# Fitting a helical minibinder to a TetR family regulator

A largely nonpolar surface bordered by charges poses a double problem: a binder must match the shape of the hydrophobic side chains while placing suitable polar groups around them. Here that surface belongs to a TetR family transcriptional regulator C-terminal domain-containing protein from Enterobacteriaceae, and an 85-residue minibinder meets it with two helices. All structures and outcomes below are computed, not measured.

Target sequence: TREYPPASRRDSMEMRAGAPMLMDELTGELKALIDEKSALIAGWVKSGKLAPIDPQHLIFMIWASTQHYADFAPQVEAVTGATLRDEIFFNQTVENVRRVIIEGIRPR

Starting binder: EEEEEGEEEDDEEEEALLRAKRRKAAFRLPLNIFKGILREIQEADKKKGKKDSKKKKKKKKEEEEELEELVKAMEAMAEGLAAPV

Folding the sequences together gives this model.
């Protein structure tokens, strides 16, 4: 978060600020990034290092698991008594989520 | 003289701190998951008898950097989606 400077890094986006304009730029940047990282994952699948999986869905599953803990932190805390700020809970979360994902994409 | 600004700045600062803590905690998780995936791939390479090399070590570092890029972009998108419209 502190690696994100304010609007000063957005000199190409400054001023036009309208919500439709901002969404178009975010969509294009997100799509390009997802395509790039999908190609990395697809290479792993093609070389047999990962089981067959749609790279976009893999990325979104990982994204959803992290967004849930942030966006629904009060619900997570109500159920578990903890949040990701608790290092024990964080490590448990990583191990459980990673295990499910790894077993699902491990080549057989 | 800041006779009228102190109260609103305290509230805004507290909210910003809470948002930063939530975002920081959340974005540690996907990076750790992606790093775990990368380790699994590297272990598969060892099982095939591939030897470590300067080229392989450089490729591993580049892949970690690409995954860090993805995580930072996800963080930025979450911040943008939460912004008022």

Each variant is built on and compared with the incumbent, the best design so far. Mutations are always in the binder.

## Variant 1: P30A and I41V

In the binder's first helix, P30 rests on target T66, and I41 on target W44, K49 and L50. With P30A and I41V, predicted binding appears greatly enhanced, and both are carried forward.

The new residues keep those partners, while binder I33 gains target I101 and binder I37 gains target L50. Removing proline may regularize the helix, and the smaller valine may let it settle closer; their contributions cannot be separated.

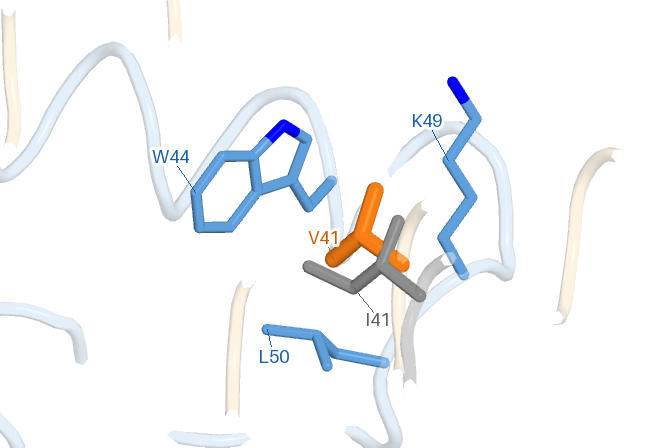
I41V beside target W44, K49 and L50, with the old side chain gray, the new one orange and target residues blue. In every panel, a dashed line is a polar contact in that particular model; only those that persist from model to model count as bonds in the text.

## Variant 2: L29R and E79Y

Binder L29 nestles among target T66, Y69, L84, F90, T93 and V94, whereas E79, in the second helix, has no regular partner. With L29R and E79Y, predicted affinity is sharply diminished, and the incumbent stays.

No reliable pose emerges. A plausible cause is the cost of burying arginine's charge in a mostly nonpolar pocket.

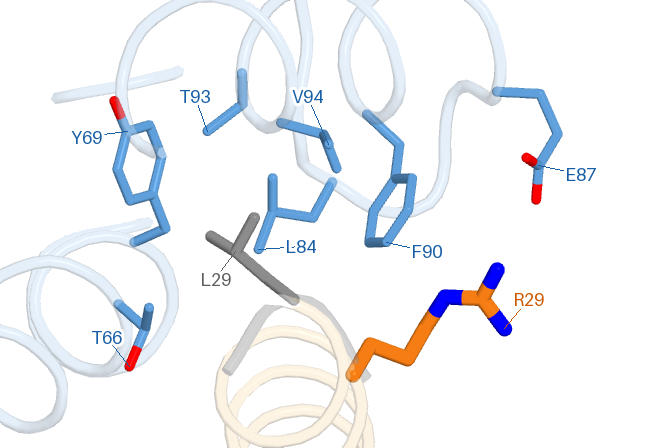
L29R laid onto the earlier design's pose, among target T66, Y69, L84, F90, T93 and V94.

## Variant 3: E63D and L70F

In the second helix, E63 touches target L40 and hydrogen-bonds to target W44, while L70 meets target L33, K37 and I59. The prediction flags E63D with L70F as probably neutral, and neither is kept.

Binder F70 retains leucine's partners, but the shorter D63 loses contact, suggesting that glutamate's interactions here are dispensable.

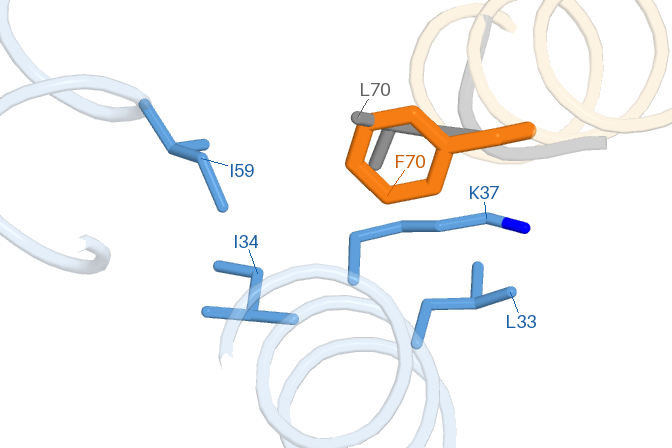
L70F with target L33, I34, K37 and I59.

## Variant 4: R39H and L81R

Binder R39 lies near the similarly charged target R98, and binder L81 grazes target L26. R39H with L81R ties the incumbent in predicted binding and is set aside.

Binder H39 has no lasting contact, and R81 remains marginal. Both positions seem too peripheral for these charge changes to matter.

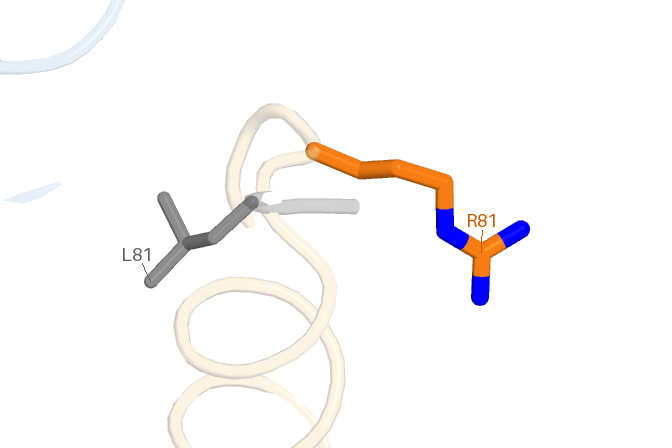
L81R, with the old binder laid onto the new pose and no target residue near enough to draw.

## Variant 5: L29V and P84M

Binder L29 occupies the pocket around target F90, while P84, near the binder's C-terminus, has no stable partner. Provided L29V and P84M are present, the binder's hold is predicted to tighten, and both join the incumbent.

Binder V29 keeps the pocket contacts except target Y69. Binder M84 reaches target L22 and M23, and binder L81 also meets M23. This added nonpolar contact may outweigh the lost salt bridges to target D71 and E87, though neither mutation is tested alone.

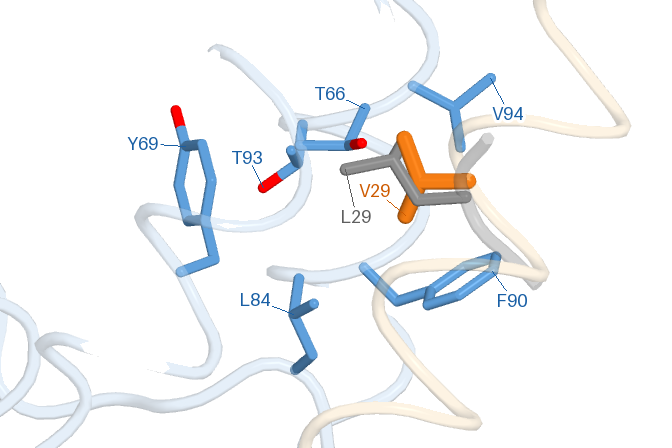
L29V among target T66, Y69, L84, F90, T93 and V94.

## Variant 6: D45E and K48E

Late in the first helix, D45 forms a salt bridge with target K49, and K48 hydrogen-bonds to the backbone of target S47. D45E and K48E would seem to leave predicted affinity where it was, and are not adopted.

Both polar links disappear, although binder E45 still touches target K49. Competition from water may make such links worth little.

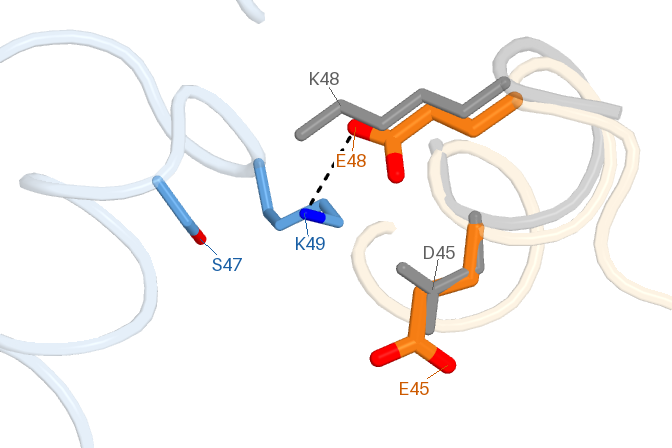
K48E and D45E beside target S47 and K49.

## Variant 7: F27N and F34L

In the first helix, F27 lies against target W63 and Q67, and F34 against target I59 and I62. In the presence of F27N and F34L, modelled binding appears diminished, so the incumbent stands.

Binder N27 hydrogen-bonds to target Q67 but leaves W63, and binder L34 keeps only target I62. Reduced nonpolar coverage is a likely cause.

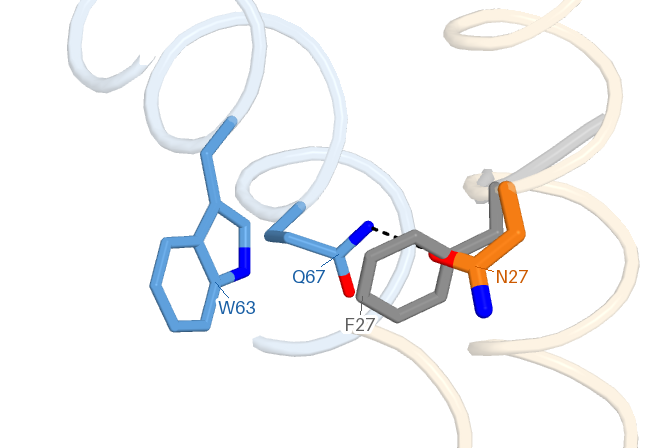
F27N with target W63 and Q67.

## Variant 8: F27A and N32L

Binder F27 covers target W63 and Q67; binder N32 touches target V94 and hydrogen-bonds to R98. With F27A and N32L, computed affinity is retained, and the incumbent is unchanged.

Binder A27 only brushes target Q67, while binder L32 lies on target F90 and V94. Either the ring is dispensable or leucine compensates for its removal.

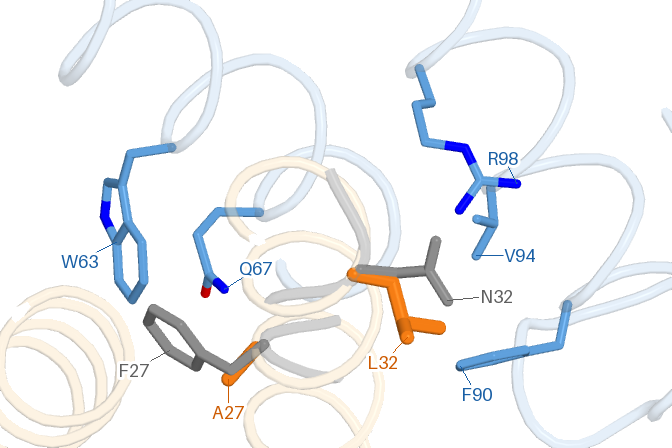
N32L and F27A with target W63, Q67, F90, V94 and R98.

## Variant 9: A30H and D45F

Binder A30 sits against target T66, and binder D45 pairs with target K49. A30H with D45F is flagged for a large predicted affinity loss and is discarded.

The complex cannot be modelled with confidence, so contacts offer no explanation. Histidine may be too bulky for alanine's place, and phenylalanine cannot form the salt bridge.

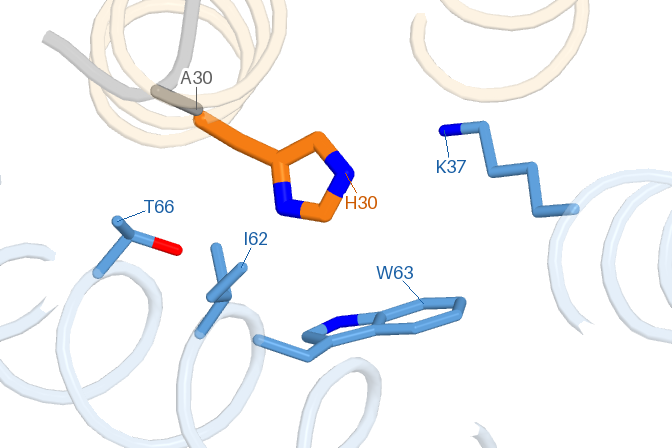
A30H with target K37, I62, W63 and T66.

## Variant 10: E66R and L67V

In the second helix, E66 touches target L40 and has a backbone hydrogen bond with target K37, while L67 skims target W44. Against E66R with L67V, the predicted advantage goes to the incumbent.

Neither new residue holds a contact, and binder E63 loses target W44. Arginine may be unwelcome near the positive target K37, and valine may weaken the helix.

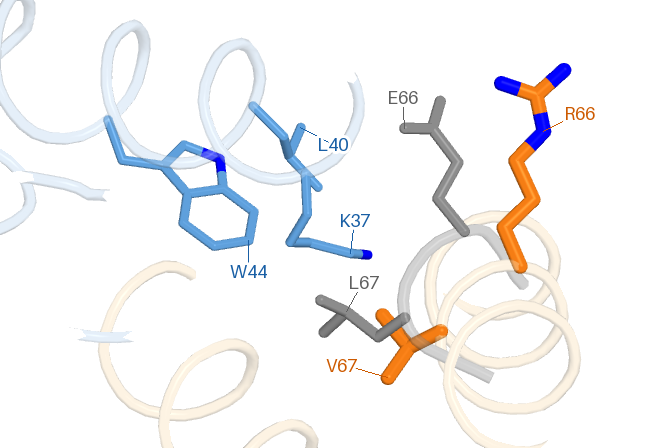
E66R and L67V with target K37, L40 and W44.

## Variant 11: A30H and E66Y

Binder A30 faces target T66, and binder E66 adjoins target K37 and L40. With A30H and E66Y present, the hold is expected to loosen greatly, so neither is kept.

Binder H30 hydrogen-bonds to target K37 and contacts I62, W63 and T66; binder Y66 hydrogen-bonds to target E36. However, binder F34 loses target I59, and binder I37 loses target L58. Both histidine variants fare badly, suggesting that bulk or polarity at position 30 disrupts neighboring packing.

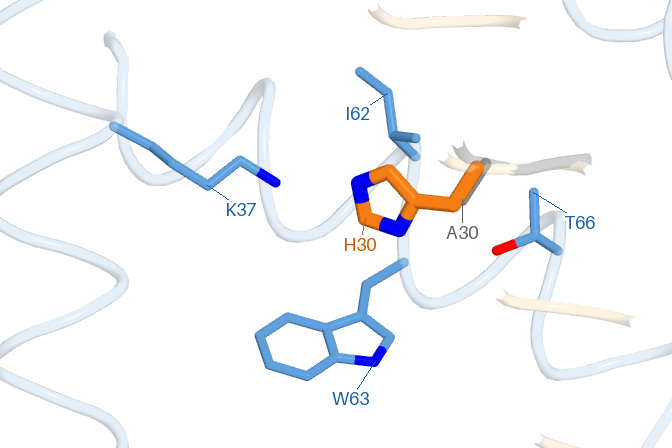
A30H amid target K37, I62, W63 and T66.

## Variant 12: E63I and M74V

In the second helix, E63 contacts target L40 and W44, and M74 contacts target W63. It would seem that E63I and M74V leave predicted affinity lower, and the incumbent remains.

Each new residue still touches its tryptophan, but binder I37 loses target L58. Since E63D gives up its contacts without evident cost, the cause may be valine's shorter reach or the poorer helix-forming tendency of β-branched residues.

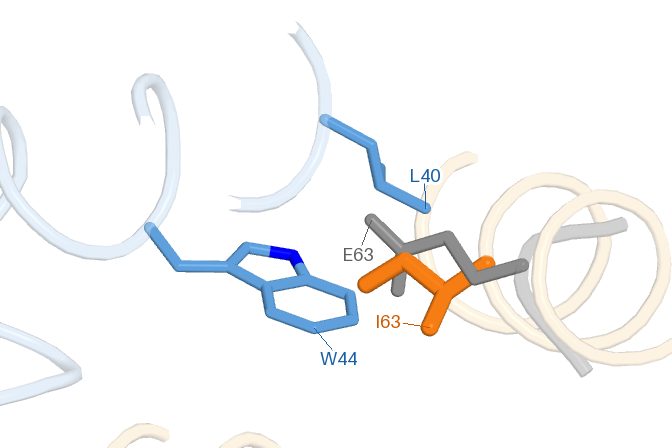
E63I beside target L40 and W44.

## Variant 13: N32K and S53P

Binder N32 contacts target V94 and R98, while S53 lies in a binder loop without a steady partner. With N32K and S53P, modelled binding appears unaffected, and neither is adopted.

Binder K32 lies along target F90 and V94, giving up the hydrogen bond to R98. As with N32L, nonpolar contact may replace that bond.

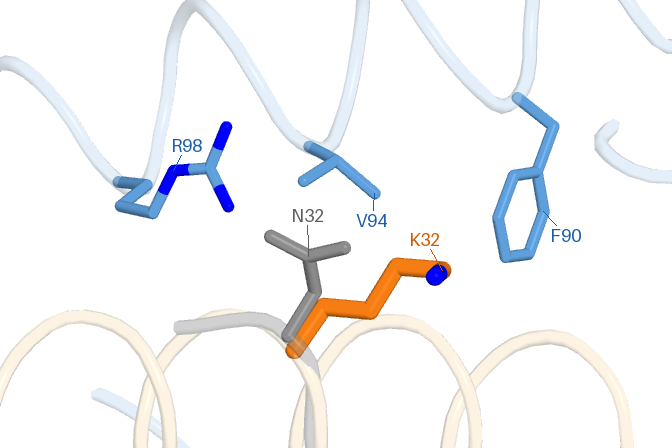
N32K with target F90, V94 and R98.

## Variant 14: R28V and F34Q

Binder R28 leans on target F90, and binder F34 on target I59 and I62. With R28V and F34Q, predicted affinity falls far below the incumbent's, and both are dropped.

Binder V28 keeps its contact, but Q34 trades both target isoleucines for a hydrogen bond to target K37. Together with variant 7, this suggests that position 34 needs a large hydrophobic group.

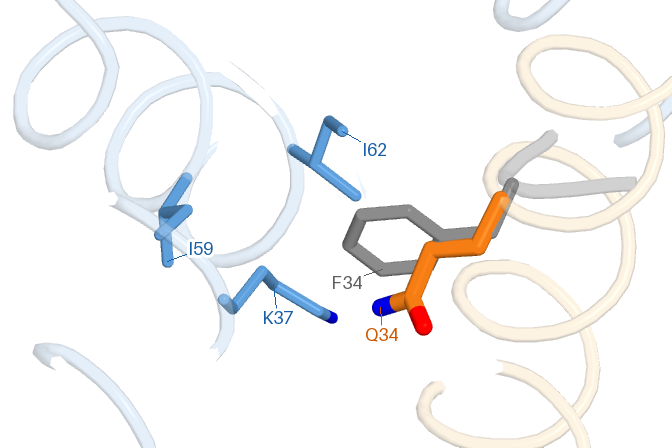
F34Q with target K37, I59 and I62.

## Variant 15: A26P and L67I

In the first helix, A26 touches target Q67; in the second, L67 just reaches target W44. A26P with L67I is flagged for a predicted affinity loss and is not retained.

Binder P26 adds target T66, A70 and L84, and binder I67 stays marginal, but binder R22 loses target A70 and A73. Proline lacks a backbone amide hydrogen and may distort the helix despite its extra contacts.

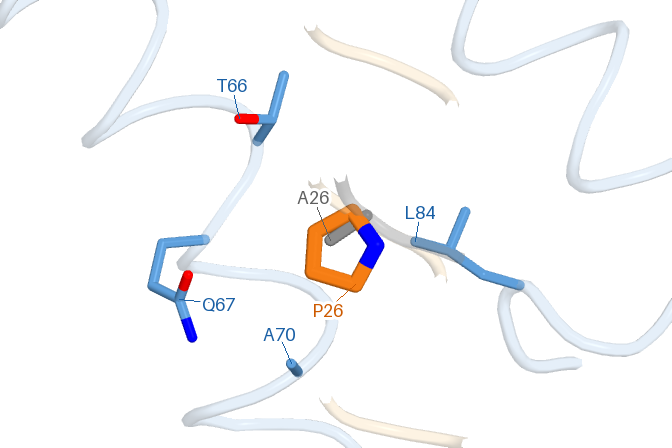
A26P among target T66, Q67, A70 and L84.

## Variant 16: F27L and E66L

Binder F27 meets target W63 and Q67, and binder E66 meets target K37 and L40. Against F27L with E66L, the incumbent keeps the advantage in computed binding.

Binder L27 scarcely reaches target Q67, while binder L66 keeps both partners without the hydrogen bond. Because variant 8 tolerates losing the ring, suspicion falls on removing the negative charge near target K37.

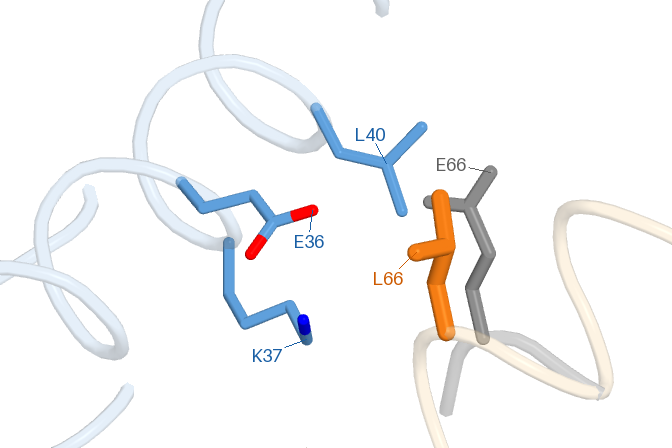
E66L beside target E36, K37 and L40.

## Variant 17: G36A and M77Y

In the first helix, G36 hardly touches target R98 and I102; in the second, M77 contacts target L26. Provided G36A and M77Y are present, the hold is predicted to tighten, and both are kept.

Binder A36 now rests on target R98 and I102, and binder Y77 spans target M23, L26, T27, L30 and W63. Alanine probably steadies the helix while tyrosine fills a broad hollow, but either could account for the gain.

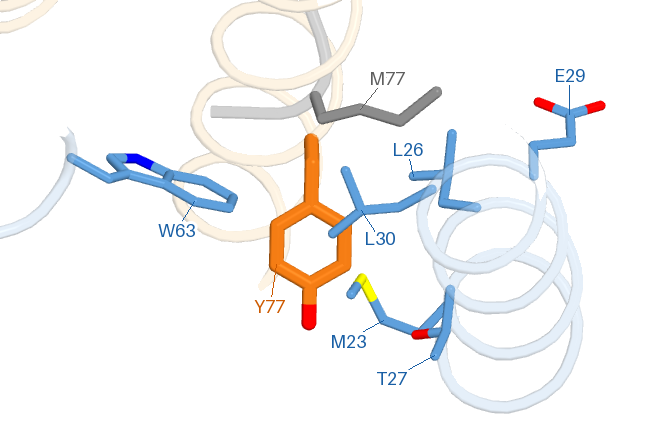
M77Y among target M23, L26, T27, L30 and W63.

## The resulting design

Variant 17 is the best overall, carrying L29V, P30A, G36A, I41V, M77Y and P84M. Its interface is modelled with confidence, and its predicted binding is far better than the starting design's.

Final binder: EEEEEGEEEDDEEEEALLRAKRRKAAFRVALNIFKAILREVQEADKKKGKKDSKKKKKKKKEEEEELEELVKAMEAYAEGLAAMV

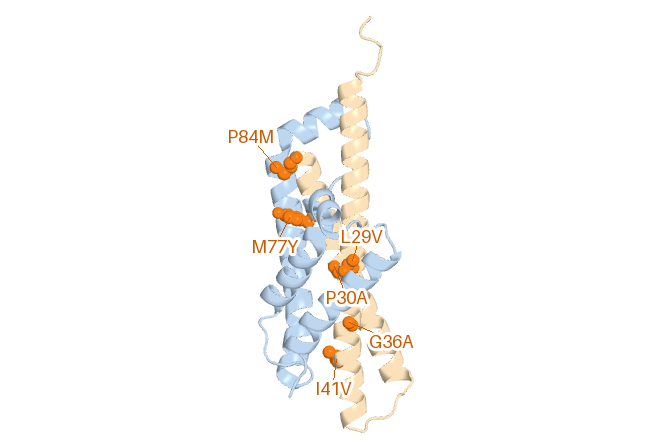
The final complex, with the target pale blue, the binder pale orange and side chains that differ from the start as orange spheres.

## What this target wants from a binder

The predictions favor continuous nonpolar packing from two regular helices. Because the mutations come in pairs, preferences at single positions remain inferences.

On the first helix, they favor an aliphatic residue at binder position 29 for the pocket around target F90, a small alanine at 30 against target T66, and phenylalanine at 34 over target I59 and I62. Binder I33, A36, I37 and V41 extend this hydrophobic stripe toward target W44.

On the second helix, they favor glutamate at binder position 66 near target K37, methionine at 74 on target W63, a large aromatic at 77 and a flexible nonpolar residue at 84, the last two both reaching target M23. Binder positions 32, 39, 48, 53 and 81 look more forgiving, and 70 accepts leucine or phenylalanine.

The predictions disfavor charge at binder position 29, bulk at 30, a polar residue at 34 and proline within the first helix's contact stretch. A new hydrogen bond should not be expected to repay the loss of well-fitted hydrophobic packing.